Fitting a minibinder to a DUF2019 domain-containing protein

How does a small protein hold on to a helical surface where oily side chains, acidic groups and exposed backbone lie side by side? Covering nonpolar atoms is generally rewarding, but covering a polar group costs it its water, and something has to make up the loss. That is the problem posed by our target, a DUF2019 domain-containing protein from Bacillota.

Here is the target sequence: MNKDMIELIEEFIENAIIHGKATYDGDYKRGNKAGDKLFEICQMMKENIGLAQNMLDILLCNDEPNVKIWACSIALDMGYKVIEVEKMLRKLSEMPEIGILGFDAKMILETMDKL

And here is the 69-residue minibinder we start from: RPPNILESYAMAFKMAVEEDPDFDLDELLEDLGIKSPKVKKAFYALKDKYGENGLSLEESIEFLREQLQ

Predicted structure:
Amino acid sequence: MNKDMIELIEEFIENAIIHGKATYDGDYKRGNKAGDKLFEICQMMKENIGLAQNMLDILLCNDEPNVKIWACSIALDMGYKVIEVEKMLRKLSEMPEIGILGFDAKMILETMDKL
Amino acid sequence: RPPNILESYAMAFKMAVEEDPDFDLDELLEDLGIKSPKVKKAFYALKDKYGENGLSLEESIEFLREQLQ
């Protein structure tokens, strides 16, 4: 149980970092591969709400902006910690030092408003 | 669900051009943190293409895919 969750968290973090770096570098093939893996993990989380919430409690505290962005997106999709997550995305969207990732955070917020 | 890389580029471009059709592309690229010459070249090509007839979001995504391929 804890071993499986730890491995998923590590894989999530690794691929979110890869995806974030690829966005700046224009390596969209590597970035899309990392994004596909993140999407796969997200689908597994949606099928196991208890696991997902335990993972999100850890992932939302990660210092990497793109880990937070992906974790926030999943949390919103699942209706978990929505007020806190919206606050995190807004803060990220206002950070000039993370460039295009802040714009990604803004786009997630705008999609939420249309739902 | 966060945008994929090509979506991020196309959406950032679209917001900039819709806000100001004469936006400074170099300023946008600096704000986005884009330093890669390959990515910059793709954005320059996109601005030229957009200036011809405009582009939908999906057309912009496909154009960028071709430029970065």

Every structure here is computed, and every effect reflects a model's assessment of the interface, not a measurement. We compare each candidate with the reference, the best design so far, and mutations are always in the binder.

We begin with isoleucine 5 to aspartate, together with isoleucine 34 to alanine. Predicted affinity falls sharply. Ile5, in the binder's first helix, rests against the target's Ala22, Thr23, Tyr28 and Gly31. Aspartate trades these for hydrogen bonds to the target's Asn32, while position 34, in a loop, loses a marginal contact. Putting a charge at a largely nonpolar patch is a plausible cause, though we cannot separate the two mutations.

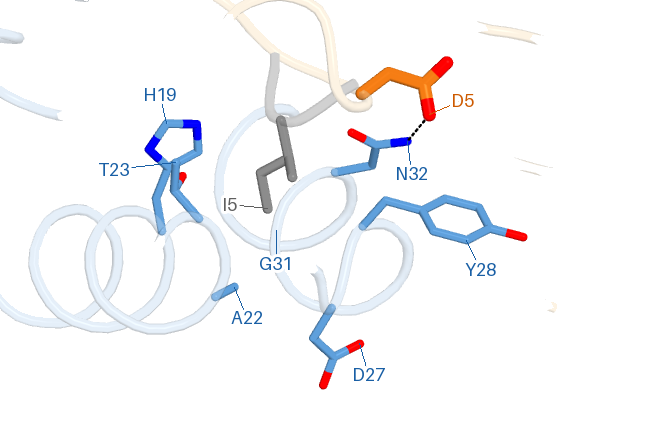
Isoleucine 5 to aspartate near the target's Ala22, Thr23, Tyr28 and Asn32, with the old side chain gray, the new one orange and target residues blue. Only one of the repeated predictions is pictured each time, with dashes for its possible hydrogen bonds; the text counts only contacts that most of the models share.

Next is tyrosine 9 to phenylalanine, and the modelled interaction gets weaker. Either ring, projecting from the first helix, touches the target's Thr23, Gly26 and Ile100. Only tyrosine has a hydroxyl to hydrogen-bond with the backbone of Thr23 and Gly26, so those bonds probably account for the difference.

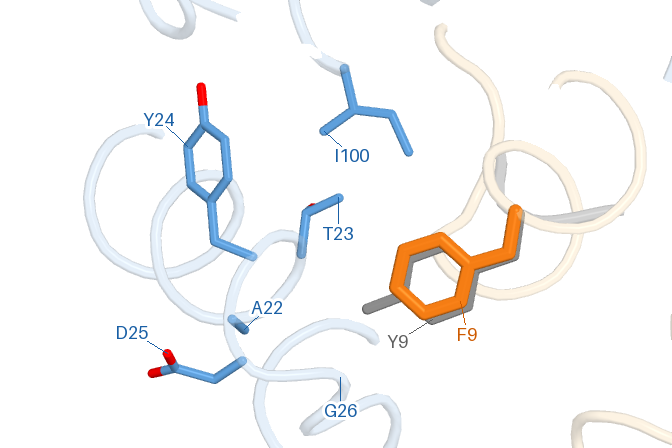
Tyrosine 9 to phenylalanine beside the target's Thr23, Gly26 and Ile100.

Further along that helix, methionine 15 to phenylalanine comes out about level in the prediction. Methionine lies against the target's Phe103, and the new ring does too, also reaching Lys106. The added contact brings no clear benefit, and we keep the starting design.

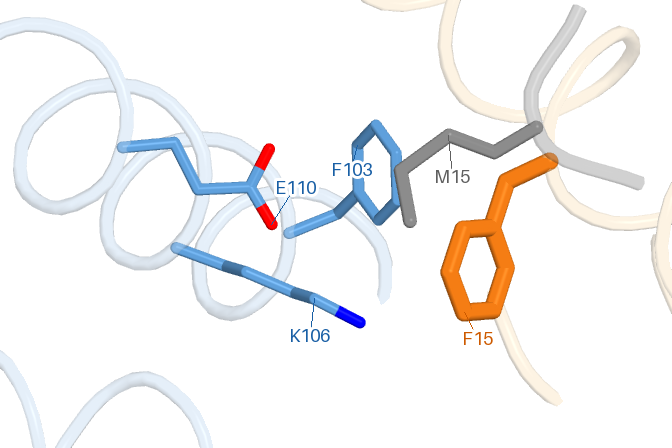
Methionine 15 to phenylalanine near the target's Phe103, Lys106 and Glu110.

Now take isoleucine 5 to phenylalanine, which scores below the reference. The ring leaves the target's Gly31 for Gly26 and Asp27, and the binder's Lys38 gains a hydrogen bond to the Gly26 backbone. Meanwhile the binder's Tyr9 loses its nonpolar contact with Gly26, and its Leu68 parts from the target's Tyr28. A large, rigid ring may crowd its neighbours.

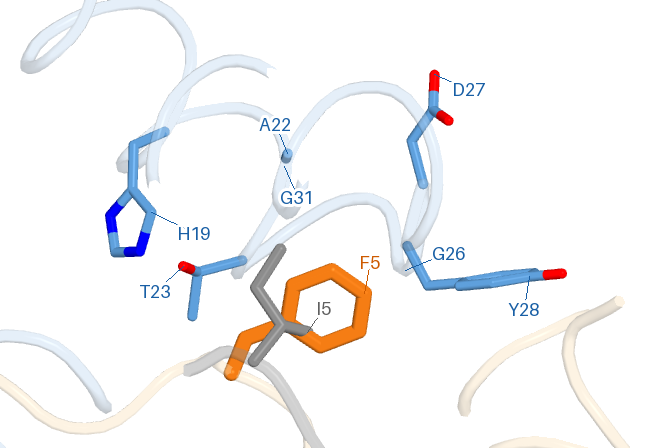
Isoleucine 5 to phenylalanine among the target's Ala22, Thr23, Gly26, Asp27 and Tyr28.

Serine 8 to lysine is predicted to diminish binding. Ser8, in the first helix, touches the target's Ile100 and hydrogen-bonds to Asp104. Lysine makes a salt bridge with Asp104, which sounds attractive, but gives up Ile100, and the binder's Arg1 and Pro2 lose their hold on the target's Ser73. The long side chain seems to unsettle the binder's N-terminus.

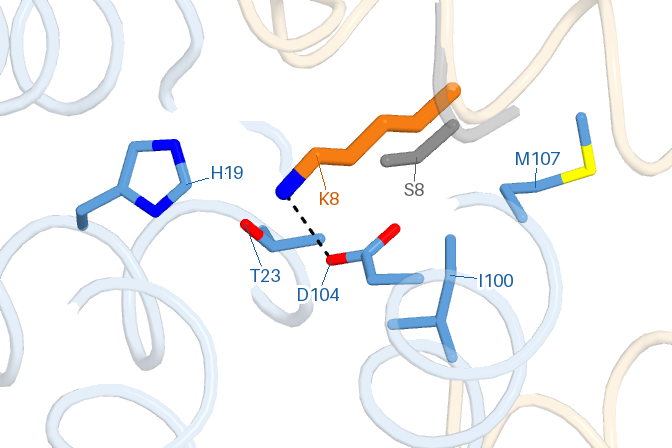
Serine 8 to lysine near the target's Ile100 and Asp104.

With isoleucine 5 to leucine, predicted affinity rises, and this candidate becomes the reference. Leucine reaches the same target residues that phenylalanine does, with the same new bond from the binder's Lys38 and the same loss at Leu68. This time, however, the binder's Tyr9 stays snug against the target's Gly26. Perhaps the smaller aliphatic group fills the patch without disturbing the tyrosine.

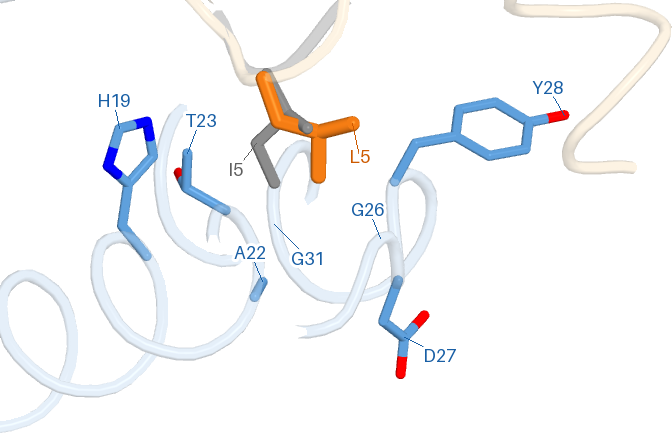
Isoleucine 5 to leucine among the target's Ala22, Thr23, Gly26, Asp27 and Tyr28.

We then combine arginine 1 to valine with tyrosine 9 to asparagine. This candidate comes out far behind in the prediction, and the model cannot place it on the target with confidence. In the reference, Arg1 forms a salt bridge with the target's Asp36, lies against Phe39 and Trp70, and bonds through its backbone to Ser73. Shortening both it and Tyr9 may remove two anchors at once, but their shares of the loss are unknown.

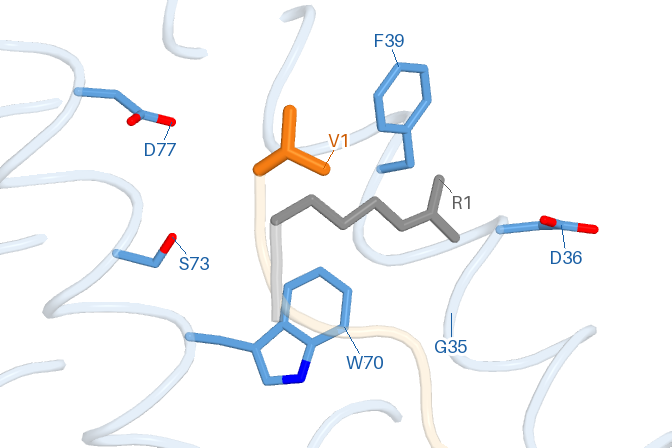
Arginine 1 to valine, shown with the target's Asp36, Phe39, Trp70 and Ser73.

Tyrosine 9 to phenylalanine, now in the presence of Leu5, scores below the reference. The hydrogen bonds to the target's Thr23 and Gly26 disappear again. The ring also leaves Gly26, as does the binder's Lys38, and Leu5 slips off the target's Ala22. The hydroxyl appears to help organize this whole corner.

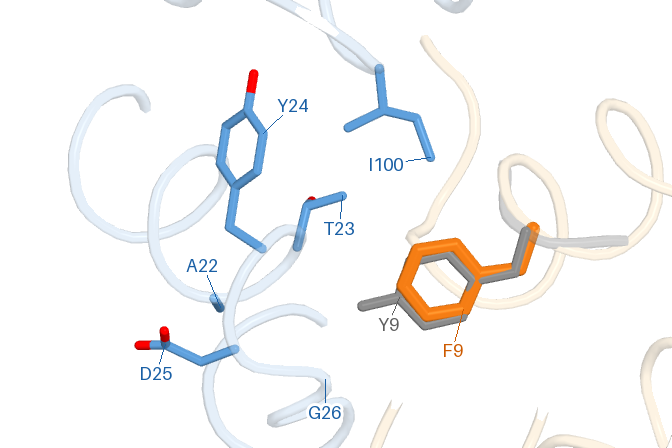
Tyrosine 9 to phenylalanine near the target's Ala22, Thr23, Gly26 and Ile100.

Consider leucine 5 to valine, paired with methionine 15 to phenylalanine. The modelled interaction gets stronger, and both go into the reference. Valine keeps the target's Ala22, Thr23 and Tyr28, while Phe15 extends from Phe103 to Met107 and Glu110. The binder's Lys38 loses its bond, but Leu68 returns to Tyr28, and the Pro3 backbone gains a hydrogen bond to the target's His19. A compact valine may let the helix settle better. Still, Phe15 has been tested alone only beside Ile5, so the credit belongs to the pair.

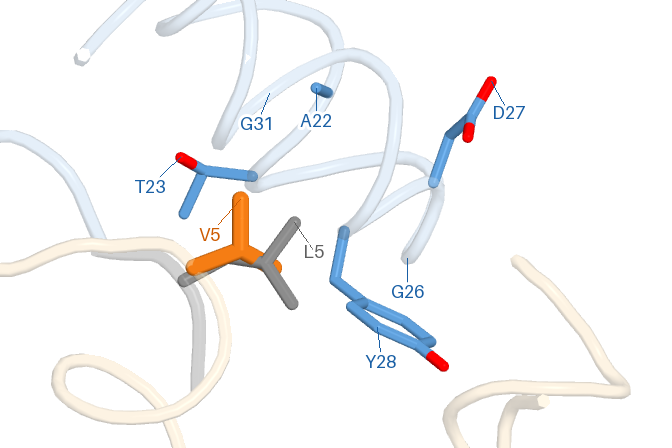
Leucine 5 to valine beside the target's Ala22, Thr23 and Tyr28.

In a binder loop, serine 36 to lysine is predicted to boost binding, so we carry it forward. Serine only brushes the target's Tyr24 and Asp25, whereas lysine lies against Asp25. Longer reach and a positive charge near an acid could both help, although no salt bridge appears.

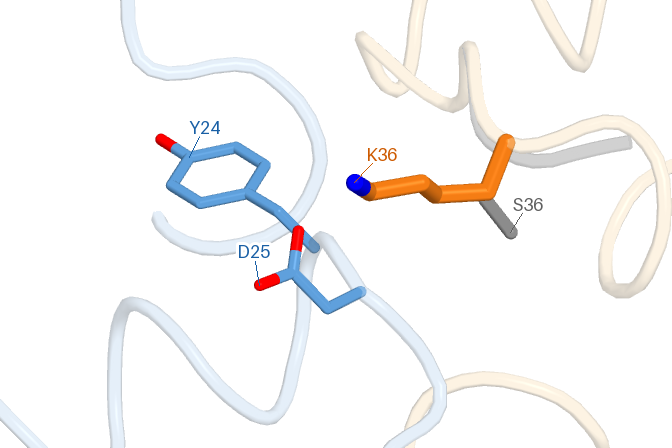
Serine 36 to lysine near the target's Tyr24 and Asp25.

Proline 2 to lysine, along with leucine 68 to aspartate, scores far below the reference. Pro2, in the N-terminal loop, nestles among the target's Ile69, Trp70, Ser73 and Ile108. Lysine gives up Ile108 but gains hydrogen bonds to Asn66 and Ser73 and a salt bridge with Asp104. Asp68, in the fourth helix, adds a hydrogen bond to the target's Tyr28. However, the backbone bonds of the binder's Arg1 and Pro3 vanish. Either mutation could be responsible, and the new polar contacts do not rescue the pair.

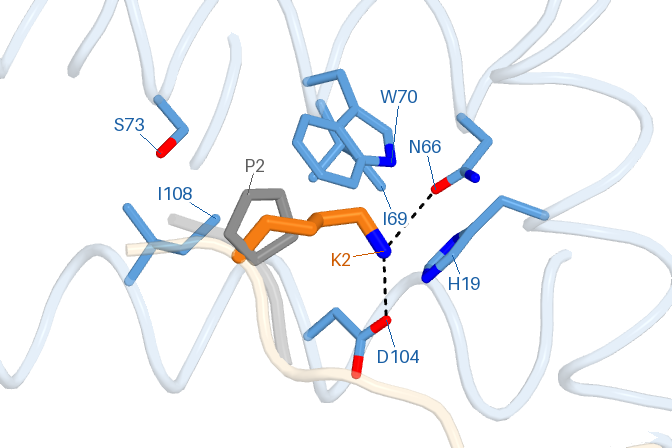
Proline 2 to lysine among the target's Asn66, Ile69, Trp70, Ser73, Asp104 and Ile108.

For leucine 6 to methionine with aspartate 31 to asparagine, predicted affinity falls. Position 6, in the first helix, still touches the target's Tyr28, and position 31, in the second, still only skims Pro96 and Gly99. The contacts do not explain this one.

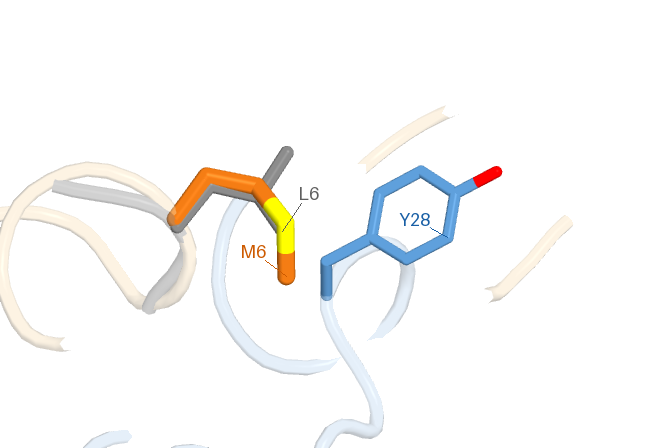
Leucine 6 to methionine beside the target's Tyr28.

Asparagine 4 to histidine comes out behind in the prediction. Asn4, just before the first helix, hardly reaches the target's His19 and Asn32, while histidine settles against Asn32. Next door, the binder's Val5 shifts from the target's Gly26, which it touches in the current reference, to Gly31. That displacement may cost more than the new contact offers.

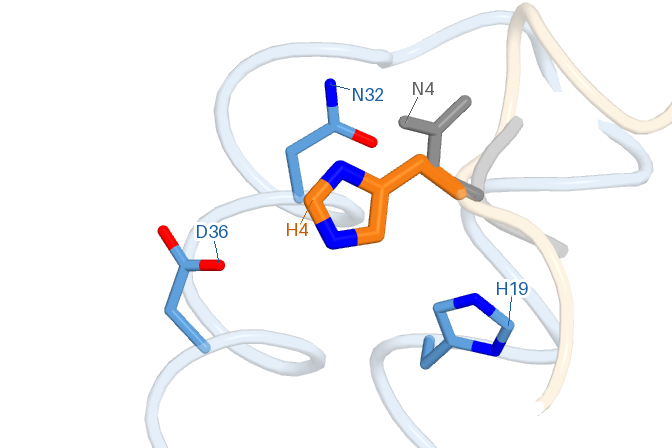
Asparagine 4 to histidine near the target's His19, Asn32 and Asp36.

We revisit serine 8 to lysine on the current reference, and the modelled interaction gets much weaker. Lysine again trades the target's Ile100 for a salt bridge with Asp104, and it adds a hydrogen bond to Thr23. But the binder's Pro2 loses the target's Ile69 and Ile108, and Pro3 loses His19. In both backgrounds the N-terminus is disturbed, which suggests there is little room at position 8.

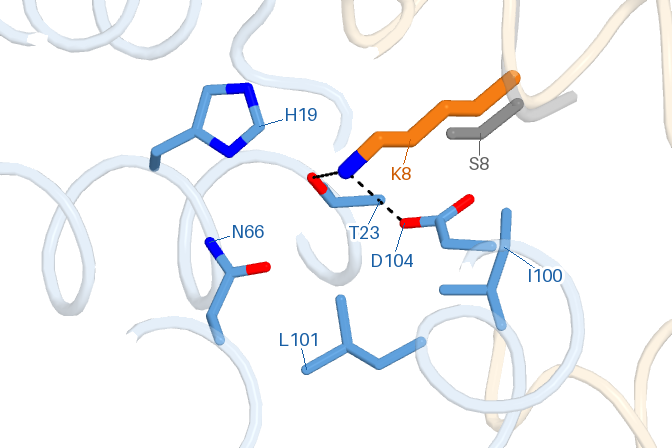
Serine 8 to lysine near the target's His19, Thr23, Ile100 and Asp104.

Methionine 11 to glutamate, in the first helix, leaves predicted affinity essentially unchanged. Both side chains touch the target's Phe103 and Met107, though the binder's Phe15 now loses Met107. Glutamate's methylene groups may supply the contact while its charge stays in water. We keep methionine.

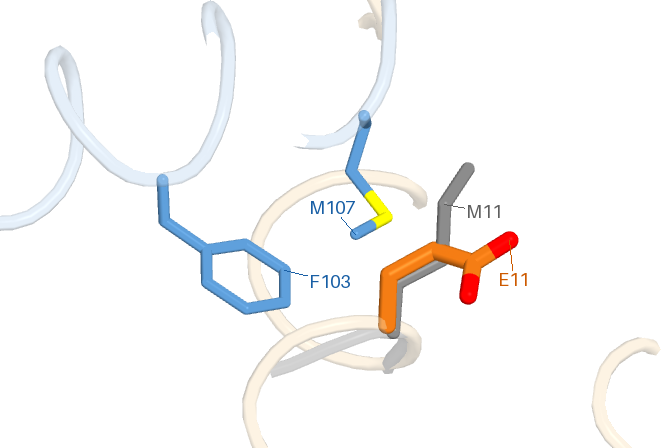
Methionine 11 to glutamate beside the target's Phe103 and Met107.

In the second helix, leucine 32 to tryptophan scores about even with the reference and is not adopted. Either residue touches the target's Ile100 and shares a backbone-to-backbone hydrogen bond with it, a bond that needs no particular side chain. The extra bulk finds no new partner, and the binder's Ser8 and Phe15 lose the target's Ile100 and Met107, respectively.

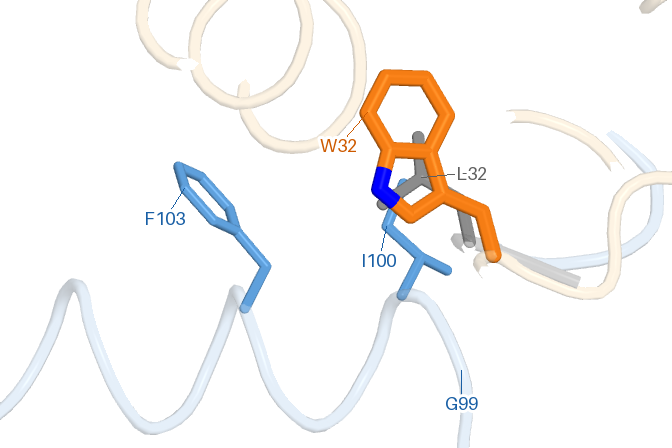
Leucine 32 to tryptophan near the target's Gly99, Ile100 and Phe103.

Proline 3 to lysine is predicted to diminish binding. Pro3 lies against the target's Asp104 and bonds through its backbone to His19, while lysine finds no lasting partner. The binder's Pro2 moves from the target's Ile69 toward Asp104 and Met107, and Arg1 loses Phe39 and Ser73. Proline's rigidity probably helps hold this loop in shape.

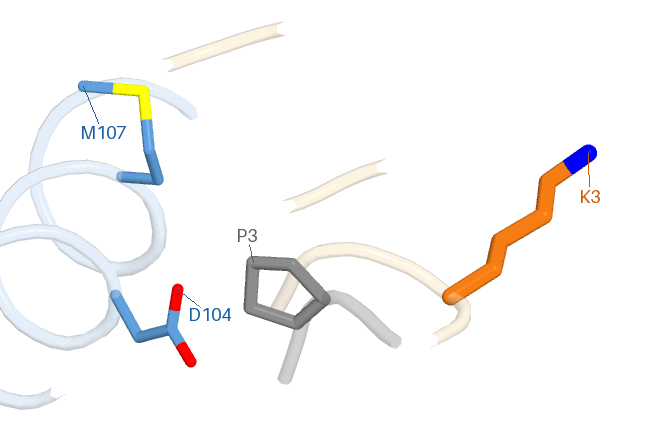
Proline 3 to lysine near the target's Asp104 and Met107.

The best design overall therefore differs from the start by isoleucine 5 to valine, methionine 15 to phenylalanine and serine 36 to lysine. It comes out far ahead of the start in the prediction, with a confidently modelled interface.

Its sequence is: RPPNVLESYAMAFKFAVEEDPDFDLDELLEDLGIKKPKVKKAFYALKDKYGENGLSLEESIEFLREQLQ

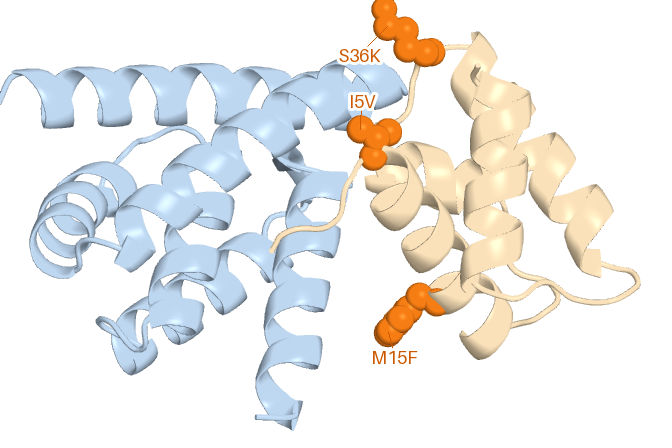
The final complex, with the target pale blue, the binder pale orange and the side chains that differ from the start as orange spheres.

So what does this target want? The predictions favor an interface carried by the binder's N-terminal loop and first helix. They favor keeping Arg1 and the rigid Pro2 and Pro3, spread across the target's Phe39, Trp70, Ile69 and His19, though only Pro3 is tested alone. Position 5 prefers a modest aliphatic side chain against the target's Ala22, Thr23 and Tyr28. Position 8 suits a small hydrogen-bonding serine beside the target's Asp104, and position 9 wants tyrosine, with its hydroxyl directed at the target's backbone.

Around that core, the predictions favor lysine at 36 near the target's Asp25, and phenylalanine at 15 against Phe103 when paired with valine at 5. Positions 11 and 32 tolerate the substitutions we tried. The things to avoid are extra bulk at 4, an aromatic ring at 5, lysine at 3 or 8 and, less certainly, charges at 2, 5 and 68. In these models, a new salt bridge or hydrogen bond does not pay when the surrounding fit is lost.